A minibinder against the SUEL-type lectin domain of rice beta-galactosidase 11

The binder covers two beta strands of the target, one near each end of its chain, together with the loops beside them. The strands offer backbone groups for hydrogen bonding and a mixture of aliphatic and polar side chains. The target is the SUEL-type lectin domain of beta-galactosidase 11 from Oryza sativa subsp. japonica, and its partner is a minibinder of 66 residues.

Target sequence: GGLKPTAVLSCPTKKTIQSVVFASYGNPLGICGNYTVGSCHAPRTKEVVEKACIGRKTCSLVVSSEVYGGDVHCPGTTGTLAVQAKCS

Starting binder: MLVVKFEQDENGPIPHISVDDDKVDTLTLTARFDPEEKYLEVNVYSDDGRVRRYRYFEDGELEVEN

Structure prediction before any mutation:
Amino acid sequence: GGLKPTAVLSCPTKKTIQSVVFASYGNPLGICGNYTVGSCHAPRTKEVVEKACIGRKTCSLVVSSEVYGGDVHCPGTTGTLAVQAKCS
Amino acid sequence: MLVVKFEQDENGPIPHISVDDDKVDTLTLTARFDPEEKYLEVNVYSDDGRVRRYRYFEDGELEVEN
Repeated sequence: GGLKPTAVLSCPTKKTIQSVVFASYGNPLGICGNYTVGSCHAPRTKEVVEKACIGRKTCSLVVSSEVYGGDVHCPGTTGTLAVQAKCS
Repeated sequence: MLVVKFEQDENGPIPHISVDDDKVDTLTLTARFDPEEKYLEVNVYSDDGRVRRYRYFEDGELEVEN
């Protein structure tokens, strides 16, 4: 094993994660919910986040290049995971 | 609600940070693990553009900044 730091997302009582508006692993750009992909972006990031979170009150997202394919798409860099998701 | 857990395996402590924002219906965050300085940084953004930054360090220290 290596380090597998995890960010856990939770919706309020009686709500679940129903959509992932944006997800990027790499060097995403933006602030205040206006994200865009950066110079590098692991293309399956949104799919991975959706599989982990849609329909759930709580989901865990591992913050590592291995999970999103960042070693191929963002070699030699420490990646940032950006997520915008809606609870409903 | 921010829930911070610290798990340990044979390679060292593994920080876990849980993020919950009960004032909005949109969860907006970034997360980055710094393997050199050994912290997990999470920035949580509210609908009005405010940001809170959390850094959870390998030694158990948690820094919180608005």

All structures and effects described here come from computational prediction, and no binding has been measured.

At the start, I17 and V19 in the binder's second strand form backbone hydrogen bonds with target V8 and S10. Binder L27, L29 and A31 in the third strand pair likewise with target A85, V83 and L81. Each candidate is made from, and compared with, the best design so far, called the baseline.

The first candidate combines S18->E and L29->V. Binder S18, in the second strand, has no steady partner, while L29 lies against target L9. The binder with both swaps is predicted to match the baseline, and neither is kept. E18 reaches target S10, and V29 preserves both the L9 contact and the backbone bond to target V83, so a shorter aliphatic side chain appears sufficient there.

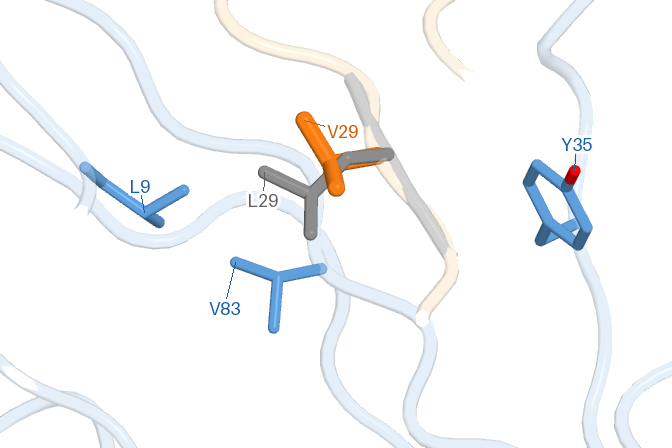
L29->V is shown near target L9, Y35 and V83, with the old side chain in gray, the new one in orange and target residues in blue. Only one of the repeated predictions is pictured each time, with dashes for its possible hydrogen bonds; the discussion ignores those that don't recur across predictions.

N11->L alters a binder loop residue that only grazes target G2. Its computed consequence for complex formation is negligible, and N11 stays. The leucine meets target L3, a chemically suitable partner, but a contact between two loops may be too exposed or mobile to add much.

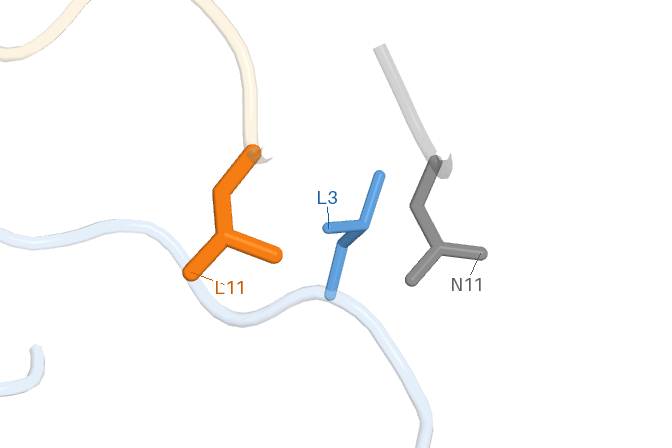
N11->L is shown beside target L3, with the old binder laid onto the new pose.

T30->W replaces a third-strand threonine that rests against target Y35, T80 and A82. Introducing it brings no shift in predicted binding, and the baseline stands. Of those partners the tryptophan keeps only T80, and binder T28 loses its hydrogen bond to target Q84. New contacts made by binder L27 and T28 may offset these losses.

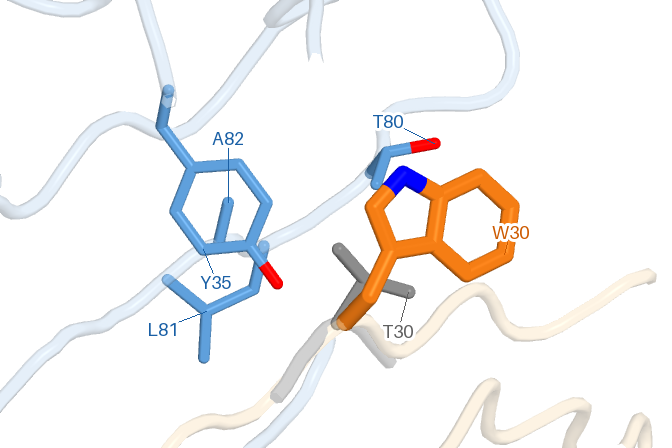
T30->W is shown with target Y35, T80, L81 and A82.

Y45->L lies in the binder's fourth strand, where the tyrosine makes only glancing contact with target Y35. Under this swap, interaction with the target is predicted to be favoured, and the candidate becomes the baseline. L45 settles against target C32, as does binder T28, although binder T30 loses touch with target Y35 and T80. A compact, nonpolar side chain plausibly fits beside this cysteine better than a long phenolic one.

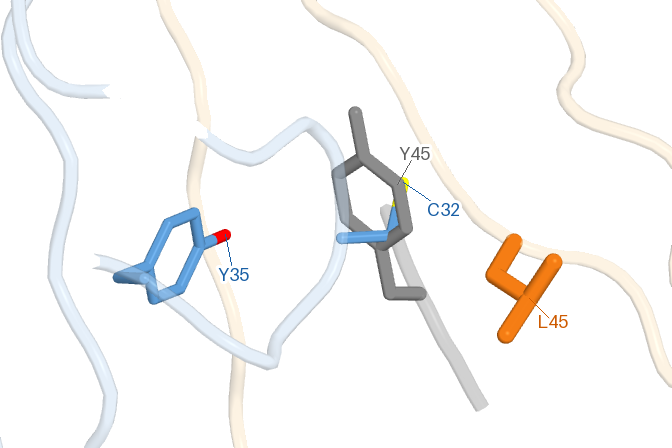
Y45->L is shown with target C32 and Y35.

L29->V is next made alone, in a baseline where the leucine touches target A7 and pairs with target V83. The variant's modelled affinity seems the same as the baseline's, so leucine remains. Valine gives up A7 but holds the backbone bond, which suggests that strand pairing matters more here than side-chain reach.

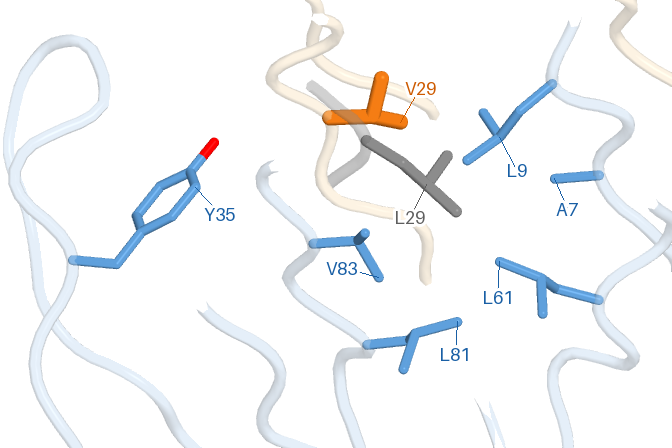
L29->V is shown among target A7, L9, Y35 and V83.

P35->W changes a proline in the loop after the binder's third strand, at the fringe of target T78. The binder with this swap is predicted to underperform the baseline and is set aside. Tryptophan finds target L3, while binder L27 parts from target S10 and the target's I17. Proline restricts backbone rotation, so it may help by shaping the loop, or the bulky indole may disturb the seating of the adjoining strand.

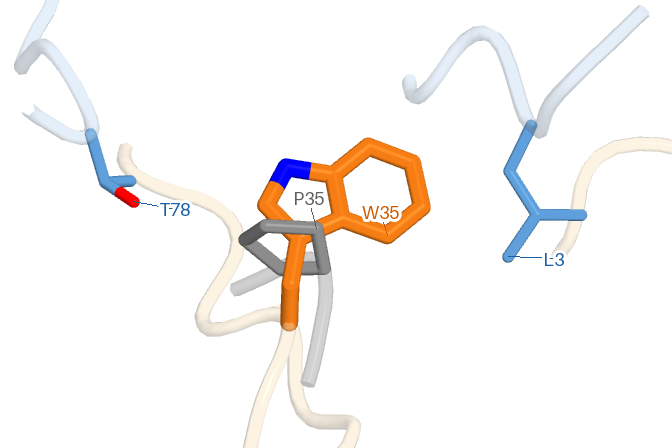
P35->W is shown with target L3 and T78.

V44->F enlarges a fourth-strand residue that scarcely reaches target C32. The computed consequence is a loss in binding, and valine stays. Phenylalanine engages C32 no better, and the whole binder shifts: its M1 and V3 now pair with target S10 and V8, while its P15 and I17 lose their backbone bonds to V8. The ring probably cannot be housed without upsetting the original arrangement of strands.

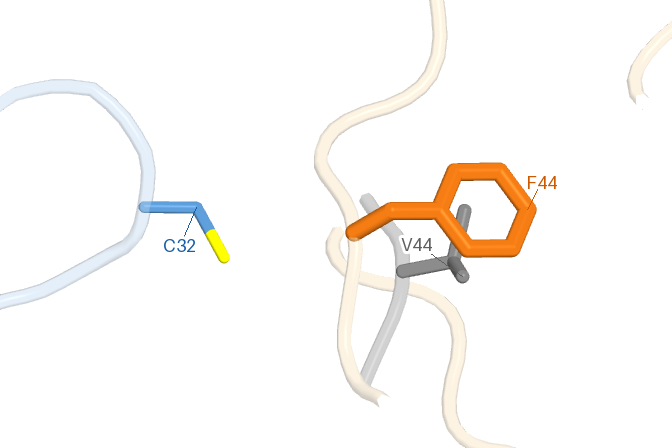
V44->F is shown beside target C32.

D25->E lengthens an acidic residue in the loop before the binder's third strand, where the backbone bonds to target C87. Introduce it and predicted binding does not move, so the swap is dropped. Glutamate makes the same bond, as is reasonable for an interaction that uses no side-chain atoms.

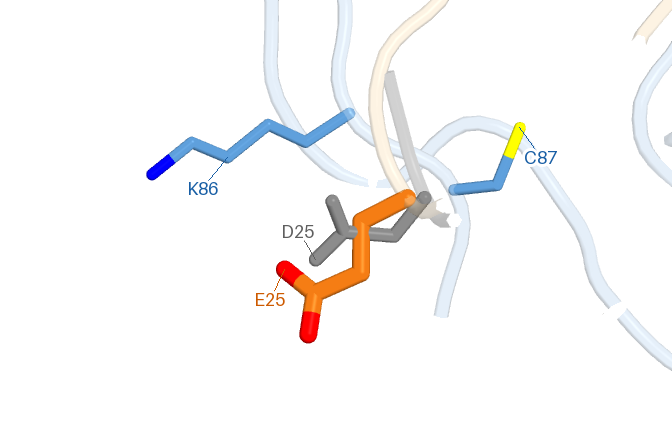
D25->E is shown with target K86 and C87.

S18->E and V19->A come together in the binder's second strand, where the serine now touches target S10 and the valine target P12. With this pair, the modelled interaction is favoured, and both swaps join the baseline. A19 still meets P12, E18 only brushes S10, and binder L27 gains target L9 and C11. A smaller residue at 19 may let the neighbouring strand sit closer, but neither swap is tested alone, so the credit belongs to the pair.

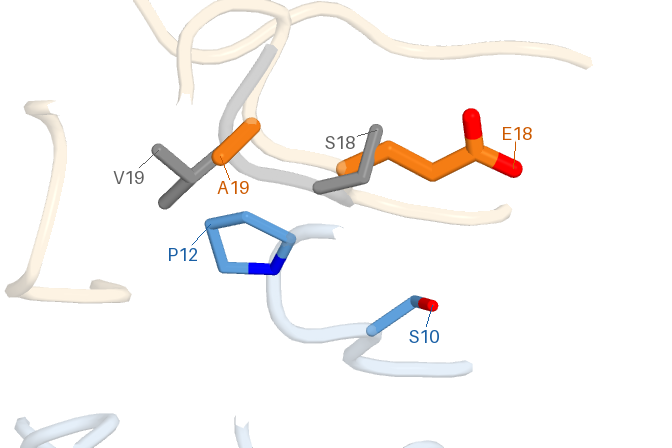
V19->A and S18->E are shown with target S10 and P12.

L29->Y and T30->R alter adjacent third-strand residues. In this baseline L29 touches target A7 and L9, while T30 touches target I31 and hydrogen bonds to target Y35 and the backbone of C32. The variant's predicted affinity appears level with the baseline's, and neither swap is retained. Tyrosine lies against target L9 and V83 with its backbone bonds intact, and arginine bonds to target T80 and the backbone of I31. Binder L27 meanwhile loses target L9 and S10, so one set of interactions seems to be traded for another of similar worth.

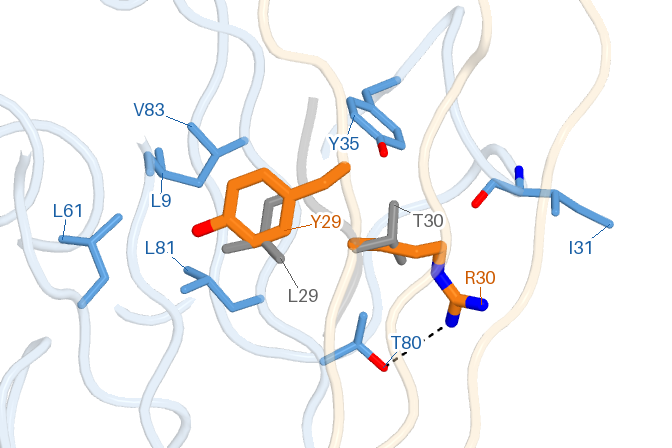
L29->Y and T30->R are shown among target L9, I31, Y35, T80 and V83.

I17->L exchanges isomers in the binder's second strand, where isoleucine pairs with target V8 and S10 and leans on target L9. The binder with leucine is predicted to fall short of the baseline, so isoleucine stays. Leucine keeps the same partners, and its own contacts do not explain the result. Nearby, binder L27 loses target C11 and binder L29 loses target A7. Isoleucine's beta branching, which suits strands, may support the surrounding packing.

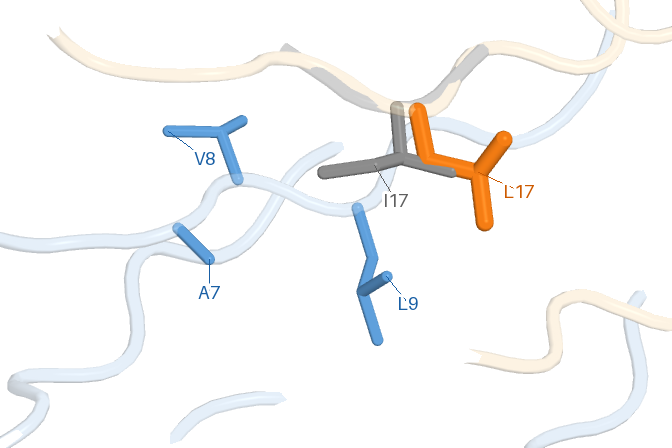
I17->L is shown with target A7, V8 and L9.

D21->F replaces a binder loop aspartate that just skims target P12. Its consequence for the modelled complex is a loss, and it is not kept. The ring only skirts target S10 and P12. Farther along, binder P15 loses its backbone bond to target V8, although binder D9 gains a salt bridge with target K4. The swap probably leaves a hydrophobic group exposed where aspartate suits the solvent and the loop.

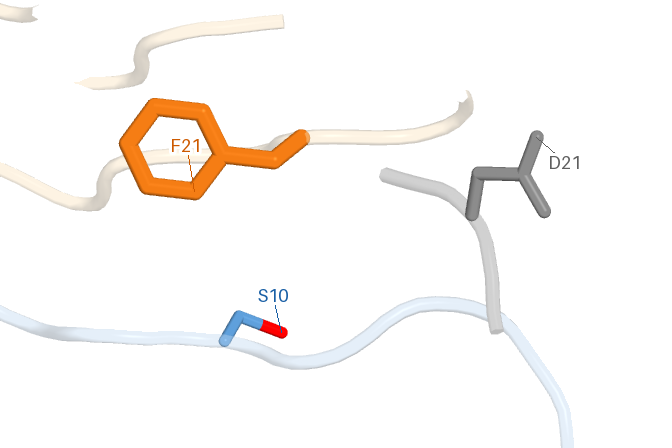
D21->F is shown near target S10, with the old binder laid onto the new pose.

L29->V returns in the present baseline, where leucine touches target A7 and L9 and its backbone bonds to target Y35 and V83. Introducing valine gives no shift in expected binding, and leucine is retained. The L9 contact and V83 pairing survive, while the links to A7 and Y35 disappear and so seem dispensable.

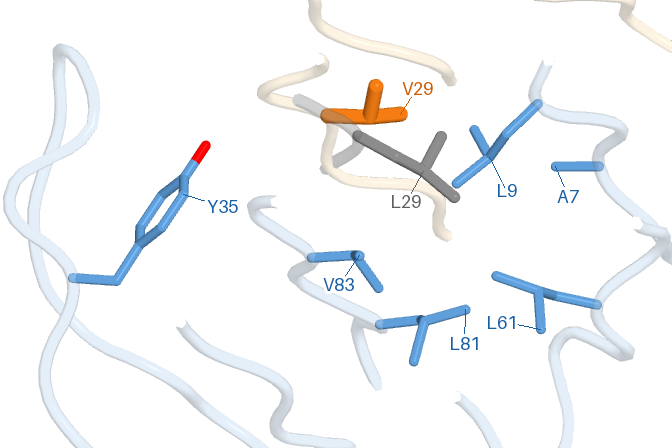
L29->V is shown with target A7, L9, Y35, L61, L81 and V83.

D22->P affects a binder loop residue whose backbone hydrogen bonds to target K15. Under this swap the interaction is predicted to be unaffected, and the baseline is unchanged. Proline keeps the bond, presumably through its carbonyl oxygen, which implies that the acidic side chain is not needed despite the nearby lysine.

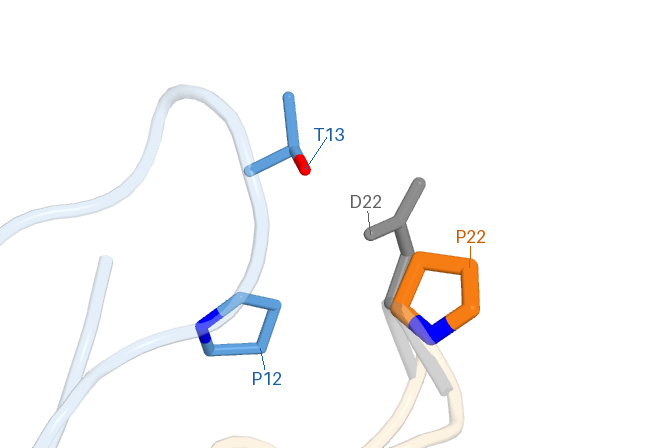
D22->P is shown with target P12 and T13.

P15->A falls in the binder's second strand, where proline contacts target A7 and pairs with target V8. The variant's computed affinity is higher than the baseline's, and the swap is carried forward. Alanine forms backbone bonds with both target T6 and V8, and the pairing extends outward, binder P13 to target T6 and binder N11 to target K4. Proline has no amide hydrogen to donate, so supplying one probably lets the two strands pair over a longer stretch.

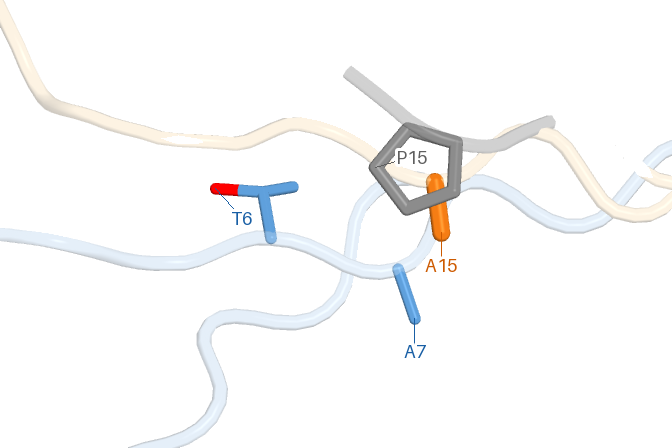
P15->A is shown with target T6 and A7.

L27->W changes a third-strand leucine that sits against target L9 and C87 and pairs with target A85. The binder with tryptophan is expected to bind less well than the baseline, and leucine stays. The indole keeps those partners and adds target S10, C11 and P12, but binder T28 loses its packing against target Q84 and binder L29 its bond to target Y35. The large ring may wedge the strand out of place, at a cost that its wider contact does not repay.

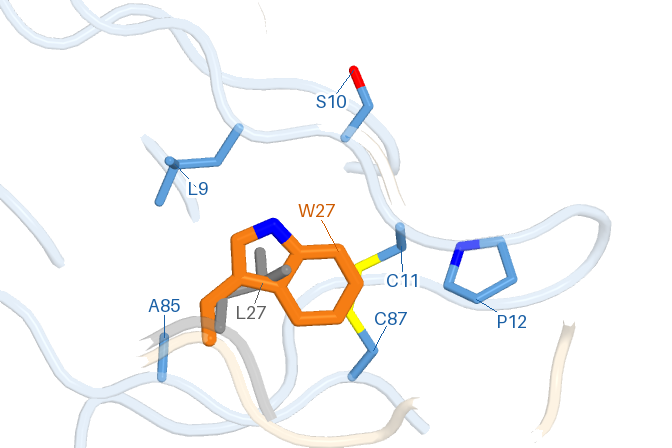
L27->W is shown among target L9, S10, C11, P12, A85 and C87.

D25->L removes the charge from the binder loop residue that pairs with target C87. The predicted effect on complex formation is neutral, and aspartate remains. Leucine keeps the bond and adds contact with target P12 and K15, while binder D22 loses its hydrogen bond to K15. Since aspartate, glutamate and leucine fare alike, this position probably contributes mainly through its backbone.

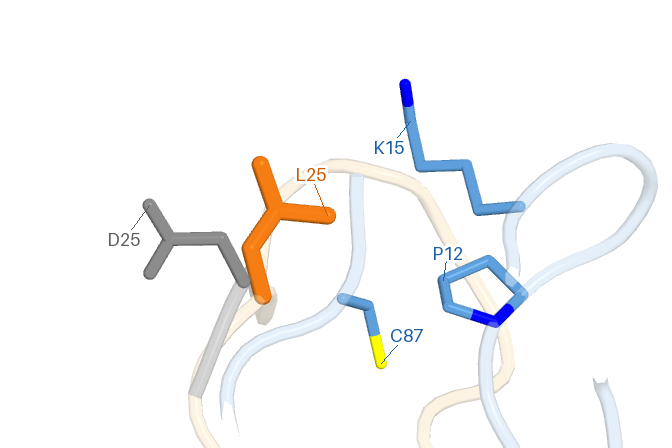
D25->L is shown with target P12, K15 and C87.

The best design of the series carries P15->A, S18->E, V19->A and Y45->L. It is predicted to bind far better than the starting binder, and its interface is modelled with confidence.

Final binder: MLVVKFEQDENGPIAHIEADDDKVDTLTLTARFDPEEKYLEVNVLSDDGRVRRYRYFEDGELEVEN

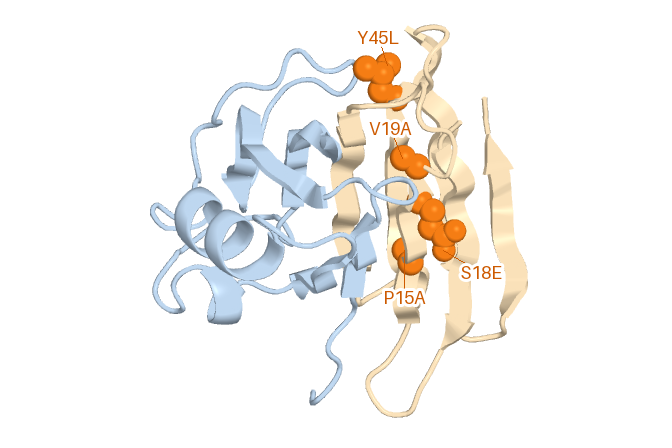
The whole final complex is shown with the target in pale blue, the binder in pale orange and the side chains that differ from the start as orange spheres.

The predictions favour a binder that pairs its backbone with both target strands. Binder positions 11, 13, 15, 17 and 19 follow the target from K4 to S10, and positions 25, 27, 29 and 31 follow it from C87 back to L81. Within that frame they favour a residue with a free backbone amide at 15, such as alanine, isoleucine over leucine at 17, and glutamate with alanine at 18 and 19. Leucine suits position 27, against target L9 and C87, and position 45, against target C32. Binder positions 11, 22, 25, 29 and 30 tolerate the alternatives tried without gaining from them.

The predictions disfavour proline at binder position 15, where it appears to interrupt pairing, although proline is acceptable in the loops at 22 and 35. They also disfavour the large aromatic residues tried at 21, 27, 35, 44 and 45. On this surface, modelled binding is best served by unbroken strand pairing and side chains compact enough to preserve it.